Side-chain swaps in a nanobody against bacterial translational initiation factor 1

The starting design is a 125-residue nanobody modelled against bacterial translational initiation factor 1, or possibly one domain of it. Structures and outcomes alike are computed, so every gain, loss or tie in binding is a prediction rather than a measurement.

Target: MEIFGGIVERGEVSQVHQDGYIISSLDRNGIITRPIKPVGTESYKAGDRVYYFIFNDGTGRIICGM

Starting nanobody: EVQLLESGGGLVQPGGSLRLSCAASGRIASYPPYGWFRQAPGKGREFVATIVGELDKTYYGDSVKGRFTISRDNSKNTAYLQMNSLRAEDTAVYYCAAVDYGYINVSNPNDYDYWGQGTQVTVSS

This is the structural model for those sequences.
Amino acid sequence: MEIFGGIVERGEVSQVHQDGYIISSLDRNGIITRPIKPVGTESYKAGDRVYYFIFNDGTGRIICGM
Amino acid sequence: EVQLLESGGGLVQPGGSLRLSCAASGRIASYPPYGWFRQAPGKGREFVATIVGELDKTYYGDSVKGRFTISRDNSKNTAYLQMNSLRAEDTAVYYCAAVDYGYINVSNPNDYDYWGQGTQVTVSS
């Protein structure tokens, strides 16, 4: 199946970074994002589980906490 | 720029153990991913293990899971690979790799930016 736009996944915050949050995918083993920012104003810490989306070019946002 | 230096390789009997170290120097990000890969003669680089993030999340290749343990001491910018129950098929040059906060698949060597020169591990009776 060909994906247009992006995918929504479950993730775990791997690290708090100055440019956002680095997320480890819970749905695709071994995938680690670049720093991405929340759509809202919530803050997260390492270990927090989130819903996030990512586009084919590696950009994305955290939607909300799980 | 980041430089990586592996150490701890050598000759060991089957069933034995070795501990590899990877010391990083230069401009080092906070909690960068450290990976270990290995290459036997005539083969491509095989994923061994990676450690990621503030909570030291770990990933292992299927051939080493249960026998090898990756760890790190972030205050020393050093990653470690404890290799137990060694077998002849573990014979290879072991390479440390790191990446500076890019999108990665931990098992894909092409996603890592920095590489050490390698350390030889030989398992022979």

Numbering is sequential along each chain and follows no antibody scheme. The binder's CDR2 lies against a target strand, where binder Glu54 pairs backbones with Ser14. CDR3 follows a target loop, with binder Ile104 and Val106 making backbone hydrogen bonds to Ile32 and Gly30. CDR1 reaches target Gln15. Each variant is compared with the running best, initially this design.

Variant 1. In p.Ser30Pro/p.Leu55Pro, the binder's CDR1 serine has a backbone hydrogen bond to target Gln15, and its CDR2 leucine rests against target Ala46. Predicted affinity is far lower, and no reliable binding arrangement emerges. Proline restricts the backbone and lacks an amide hydrogen, so it may distort either loop.

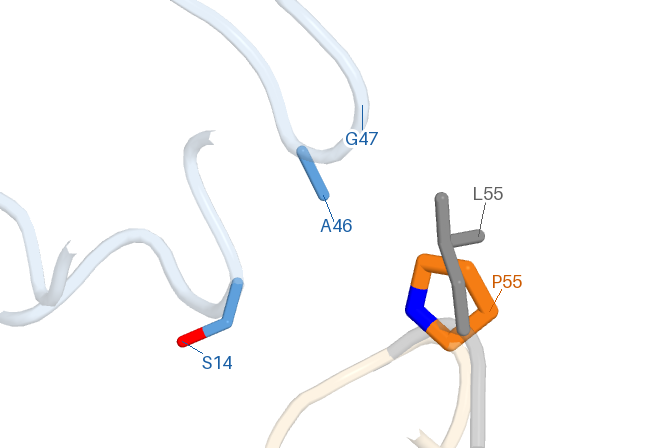
Close-up of p.Leu55Pro, with the old side chain gray, the new one orange, and target Ser14, Ala46 and Gly47 blue. Only one of the repeated predictions is pictured each time, with dashes for its possible hydrogen bonds; the text counts only contacts that most of the models share.

Variant 2. The single swap p.Ser30Leu replaces the serine whose backbone bonds to target Gln15. Predicted affinity is essentially unchanged, and the start remains the running best. Leucine keeps the same bond, probably because a backbone contact asks little of the side chain.

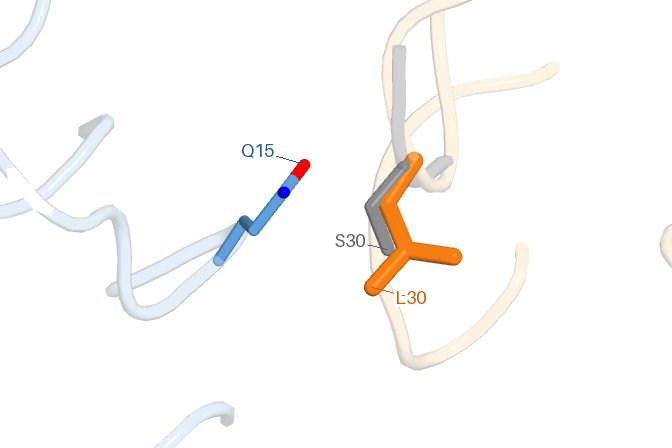
The p.Ser30Leu swap beside target Gln15.

Variant 3. With p.Leu55Gly, the side chain that meets target Ala46 is removed. This is expected to hurt. Glycine only grazes target Ser14, and binder Tyr101 loses its contact with target His17. The leucine likely supplies nonpolar contact and helps hold the binder in position.

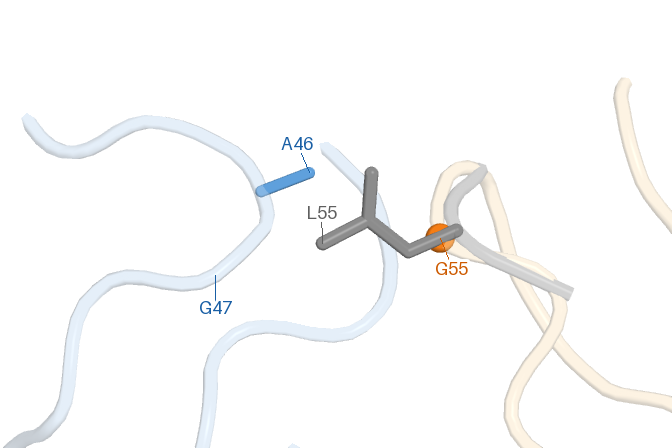
The p.Leu55Gly swap with target Ala46 and Gly47.

Variant 4. Both swaps in p.Glu54Met/p.Tyr59Asn fall in CDR2. Glu54 bonds to the backbones of target Ser14 and Val16 and touches Gln15 and Ala46, while Tyr59 covers target Asn29, Gly30 and Ile32. Predicted affinity falls sharply, and the complex cannot be modelled with confidence. Losing the carboxylate, the broad aromatic ring or both could be responsible.

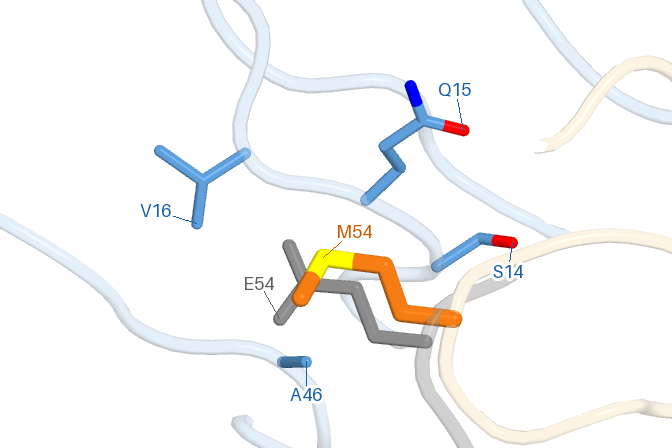
The p.Glu54Met swap among target Ser14, Gln15, Val16 and Ala46.

Variant 5. In p.Leu55Phe/p.Val106Ala, the leucine beside target Ala46 grows, and the CDR3 valine that touches and bonds to target Gly30 shrinks. The pair is expected to hurt badly. The binder's placement becomes uncertain, so crowding at 55 and lost contact at 106 are only possible explanations.

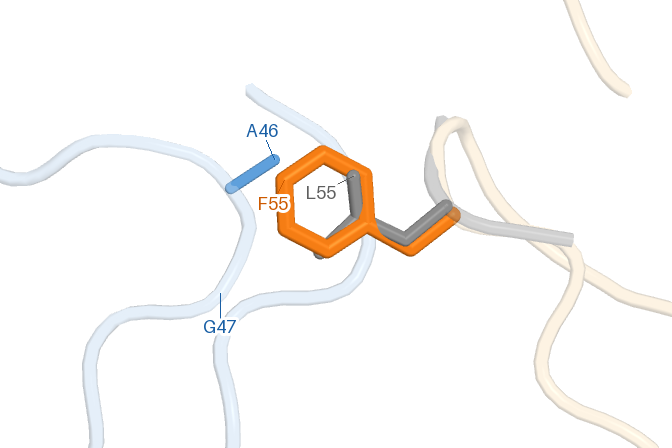
The p.Leu55Phe swap near target Ala46 and Gly47.

Variant 6. The pair p.Tyr31Phe/p.Leu55Gly alters a CDR1 tyrosine that just brushes target Gln15, along with the leucine against target Ala46. Predicted affinity is lower. Binder Phe31 sits more firmly against Gln15, binder Lys57 reaches target Ser24, and binder Tyr101 trades target His17 for Ile32. Gly55 again only skims target Ser14, and the added contacts apparently cannot make up for the missing leucine.

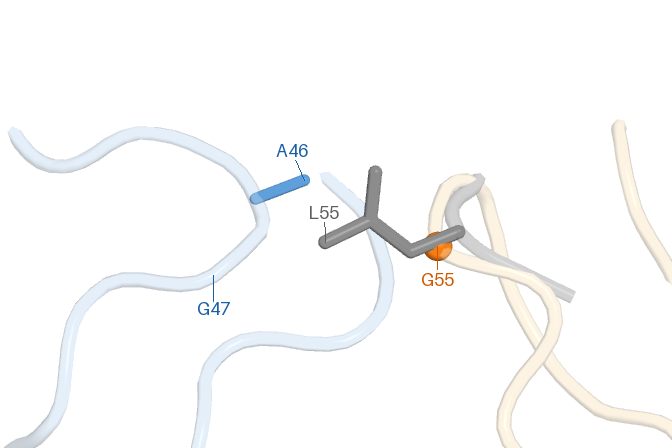
Binder position 55 in p.Leu55Gly, shown with target Ala46 and Gly47.

Variant 7. Two residues that touch target Ile32 change in p.Tyr59Ala/p.Ile104Leu. Tyr59 also covers target Asn29 and Gly30, and Ile104 pairs backbones with Ile32. Predicted affinity is much lower, with no dependable model of the complex. Removing the tyrosine ring is the more drastic change, but this variant cannot separate the two.

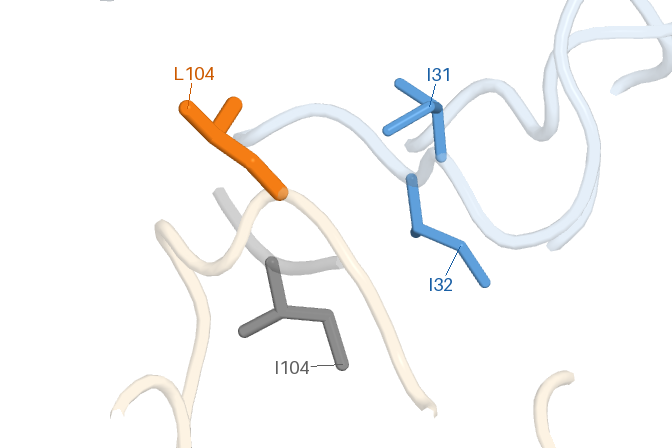
The p.Ile104Leu swap next to target Ile31 and Ile32.

Variant 8. In p.Tyr31Asn/p.Tyr101Trp, the first tyrosine lightly touches target Gln15 and the second, in CDR3, leans on target His17. Predicted affinity holds about level, and neither swap is kept. Trp101 spreads across target Gln15, His17, Ile22 and Ile32. Binder Asn31 and Glu54 gain hydrogen bonds to Gln15, while binder Ser30 loses its own. The contact map is richer, which leaves the tie largely unexplained.

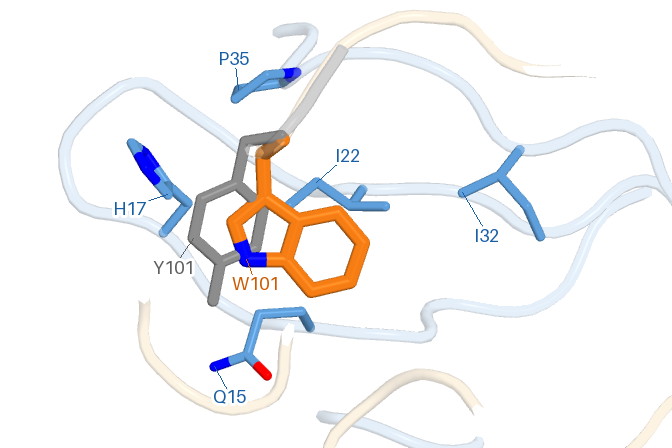
The p.Tyr101Trp swap with target Gln15, His17, Ile22, Ile32 and Pro35.

Variant 9. The pair p.Gly53Asn/p.Tyr103Trp enlarges a CDR2 glycine that grazes target Ser14 and Gln15, and a CDR3 tyrosine that bonds to target Arg28 and touches Ile31. A large loss of affinity is predicted, and the binder finds no convincing position. Position 53 may lack room for a side chain, or tryptophan may fit poorly at 103.

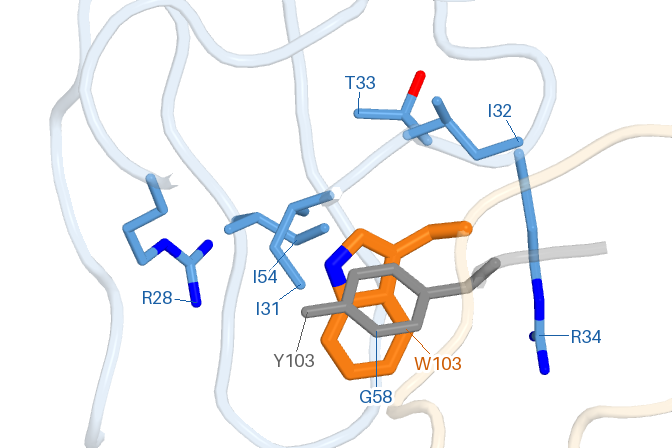
The p.Tyr103Trp swap with target residues including Arg28, Ile31 and Arg34.

Variant 10. With p.Leu55Val/p.Ile104Val, the side chains against target Ala46 and Ile32 each lose a carbon. This is expected to hurt greatly. Val55 touches target Ser14 and Ala46, but binder Glu54 loses its bond to the backbone of target Val16. Val104 keeps the backbone pairing with Ile32 but loses its side-chain contact. Valine may be too short at either site.

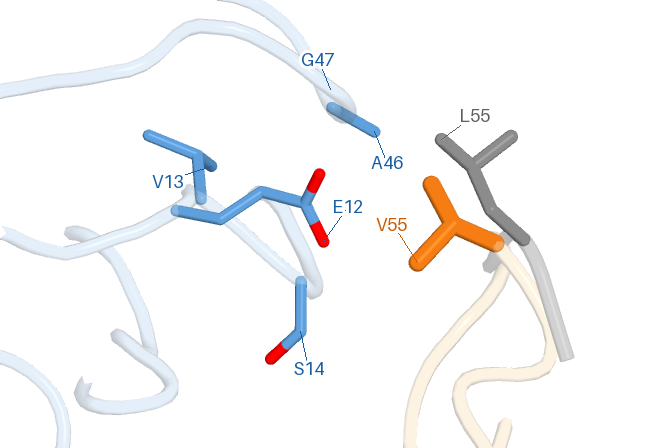
The p.Leu55Val swap with target residues including Ser14, Ala46 and Gly47.

Variant 11. In p.Gly53Glu/p.Asn105Asp, acids replace the glycine skimming target Ser14 and Gln15 and the CDR3 asparagine against target Ile31. Predicted affinity drops steeply, leaving no trustworthy binding geometry. Crowding at 53 would also fit variant 9, though a charge beside nonpolar Ile31 could be costly too.

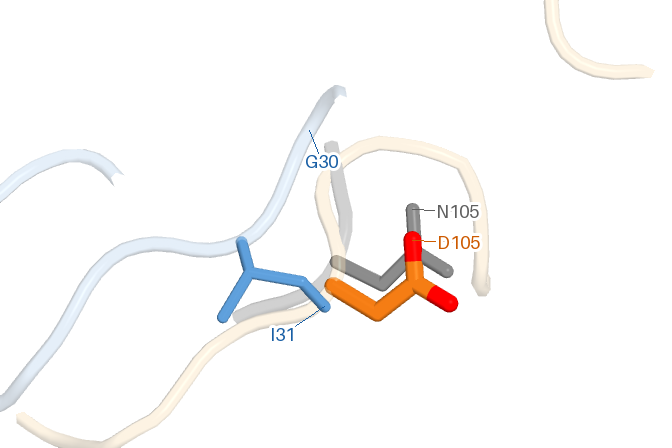
The p.Asn105Asp swap beside target Gly30 and Ile31.

Variant 12. The pair p.Glu54Leu/p.Ile104Phe changes the glutamate spanning target Ser14, Gln15, Val16 and Ala46, and the isoleucine against target Ile32. Predicted affinity is lower. Both backbone pairings survive, and Phe104 still touches Ile32. Leu54 retains Ala46 but loses Gln15 and the bond to Val16, which plausibly needs a polar side chain. The phenylalanine's share of the loss is unknown.

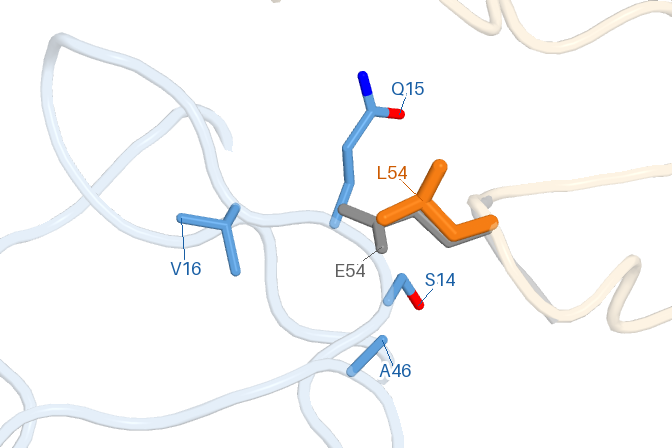
The p.Glu54Leu swap with target Ser14, Gln15, Val16 and Ala46.

Variant 13. Here p.Ile104Leu is tried alone, at the residue that touches and pairs backbones with target Ile32. Predicted affinity is higher, and this becomes the running best. Leucine makes the same contacts, so they do not explain the gain, though its different branching may fit Ile32 better. In hindsight, p.Tyr59Ala is the likely source of the loss in variant 7.

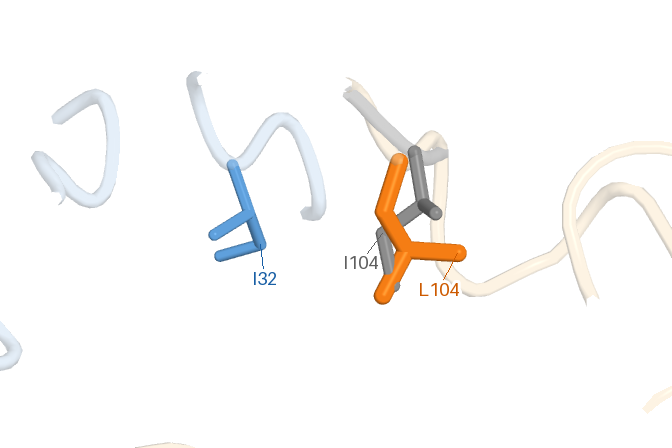
The p.Ile104Leu swap against target Ile32.

Variant 14. On the Leu104 design, p.Ala29Ser/p.Gly102Ala changes a CDR1 alanine with no lasting target contact and a CDR3 glycine that brushes target Ile32, Thr33 and Arg34. The pair is expected to help, and both swaps join the running best. Contacts at these positions stay as they were. Alanine might stiffen CDR3, but neither swap can be credited alone.

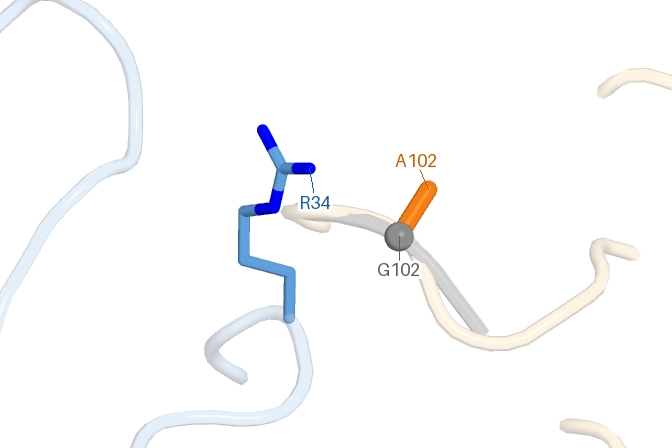
The p.Gly102Ala swap near target Arg34.

Variant 15. The swap p.Val106Leu lengthens the residue that sits against target Gly30 and pairs backbones with it. Predicted affinity is far lower. Leu106 keeps both contacts and reaches target Ile32, and binder Tyr103 regains a bond to target Arg28 that the running best lacks. However, binder Tyr59 loses Ile32, suggesting that the longer side chain displaces a more valuable neighbour.

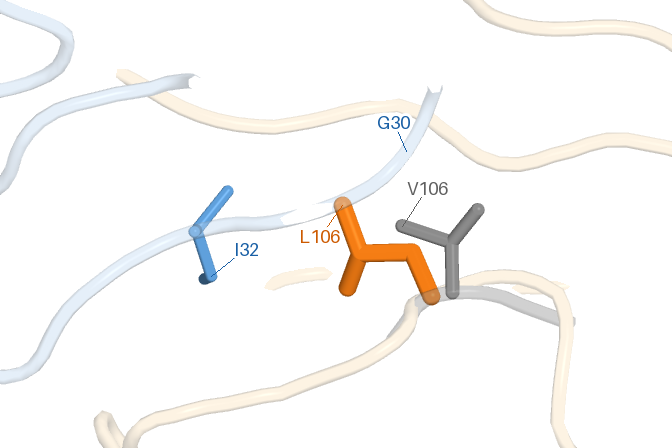
The p.Val106Leu swap with target Gly30 and Ile32.

Variant 16. In p.Tyr31Asn/p.Tyr103Asp, the two tyrosines rest against target Gln15 and Ile31, respectively, in the running best. Predicted affinity is higher, and both swaps are kept. Asp103 lies against target Arg34, forming a salt bridge with it and a hydrogen bond to its backbone. Binder Asn31 touches and bonds to Gln15, and binder Glu54 gains a bond there too. The charge pairing is a plausible contributor, since Asn31 came with no net gain in variant 8, but neither swap is tested alone.

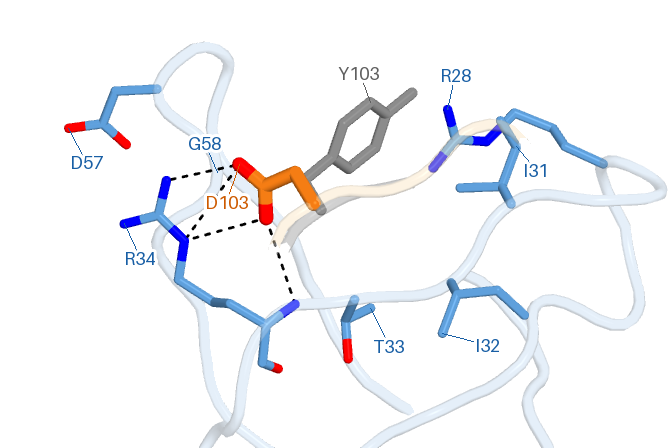
The p.Tyr103Asp swap with target residues including Arg28, Ile31, Thr33 and Arg34.

The best design overall is variant 16, carrying p.Ala29Ser/p.Tyr31Asn/p.Gly102Ala/p.Tyr103Asp/p.Ile104Leu. Its predicted affinity is far higher than that of the start, and its interface is modelled with confidence.

Final nanobody: EVQLLESGGGLVQPGGSLRLSCAASGRISSNPPYGWFRQAPGKGREFVATIVGELDKTYYGDSVKGRFTISRDNSKNTAYLQMNSLRAEDTAVYYCAAVDYADLNVSNPNDYDYWGQGTQVTVSS

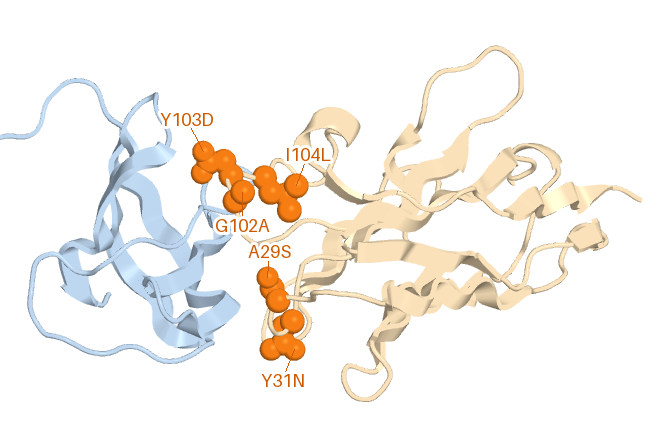
The whole final complex, with the target pale blue, the binder pale orange and side chains that differ from the start as orange spheres.

For this target, the predictions favor a binder anchored by backbone pairing at two places: binder 54 with target Ser14, and binder 104 and 106 with target Ile32 and Gly30. Around Ile32 they favor closely fitted nonpolar and aromatic side chains, with leucine at binder 104, valine at 106 and tyrosine at 59, supported by binder Val52. Leucine at binder 55 suits target Ala46, while binder Tyr101 covers target Gln15, His17 and Ile22.

Polar partners appear to suit the rest. Binder Glu54 and Asn31 offer hydrogen bonds around target Gln15, and binder Asp103 complements target Arg34, although these roles are inferred from paired swaps. Ser29 and Ala102 are likewise favored only as a pair.

The clearest swaps to avoid are glycine at binder 55 and leucine at 106. Paired swaps also argue against other replacements of Leu55, removing the ring at 59, nonpolar residues at 54, enlarging Gly53 and an acid at 105. Extra contacts do not reliably raise predicted affinity, especially when they come at a neighbour's expense.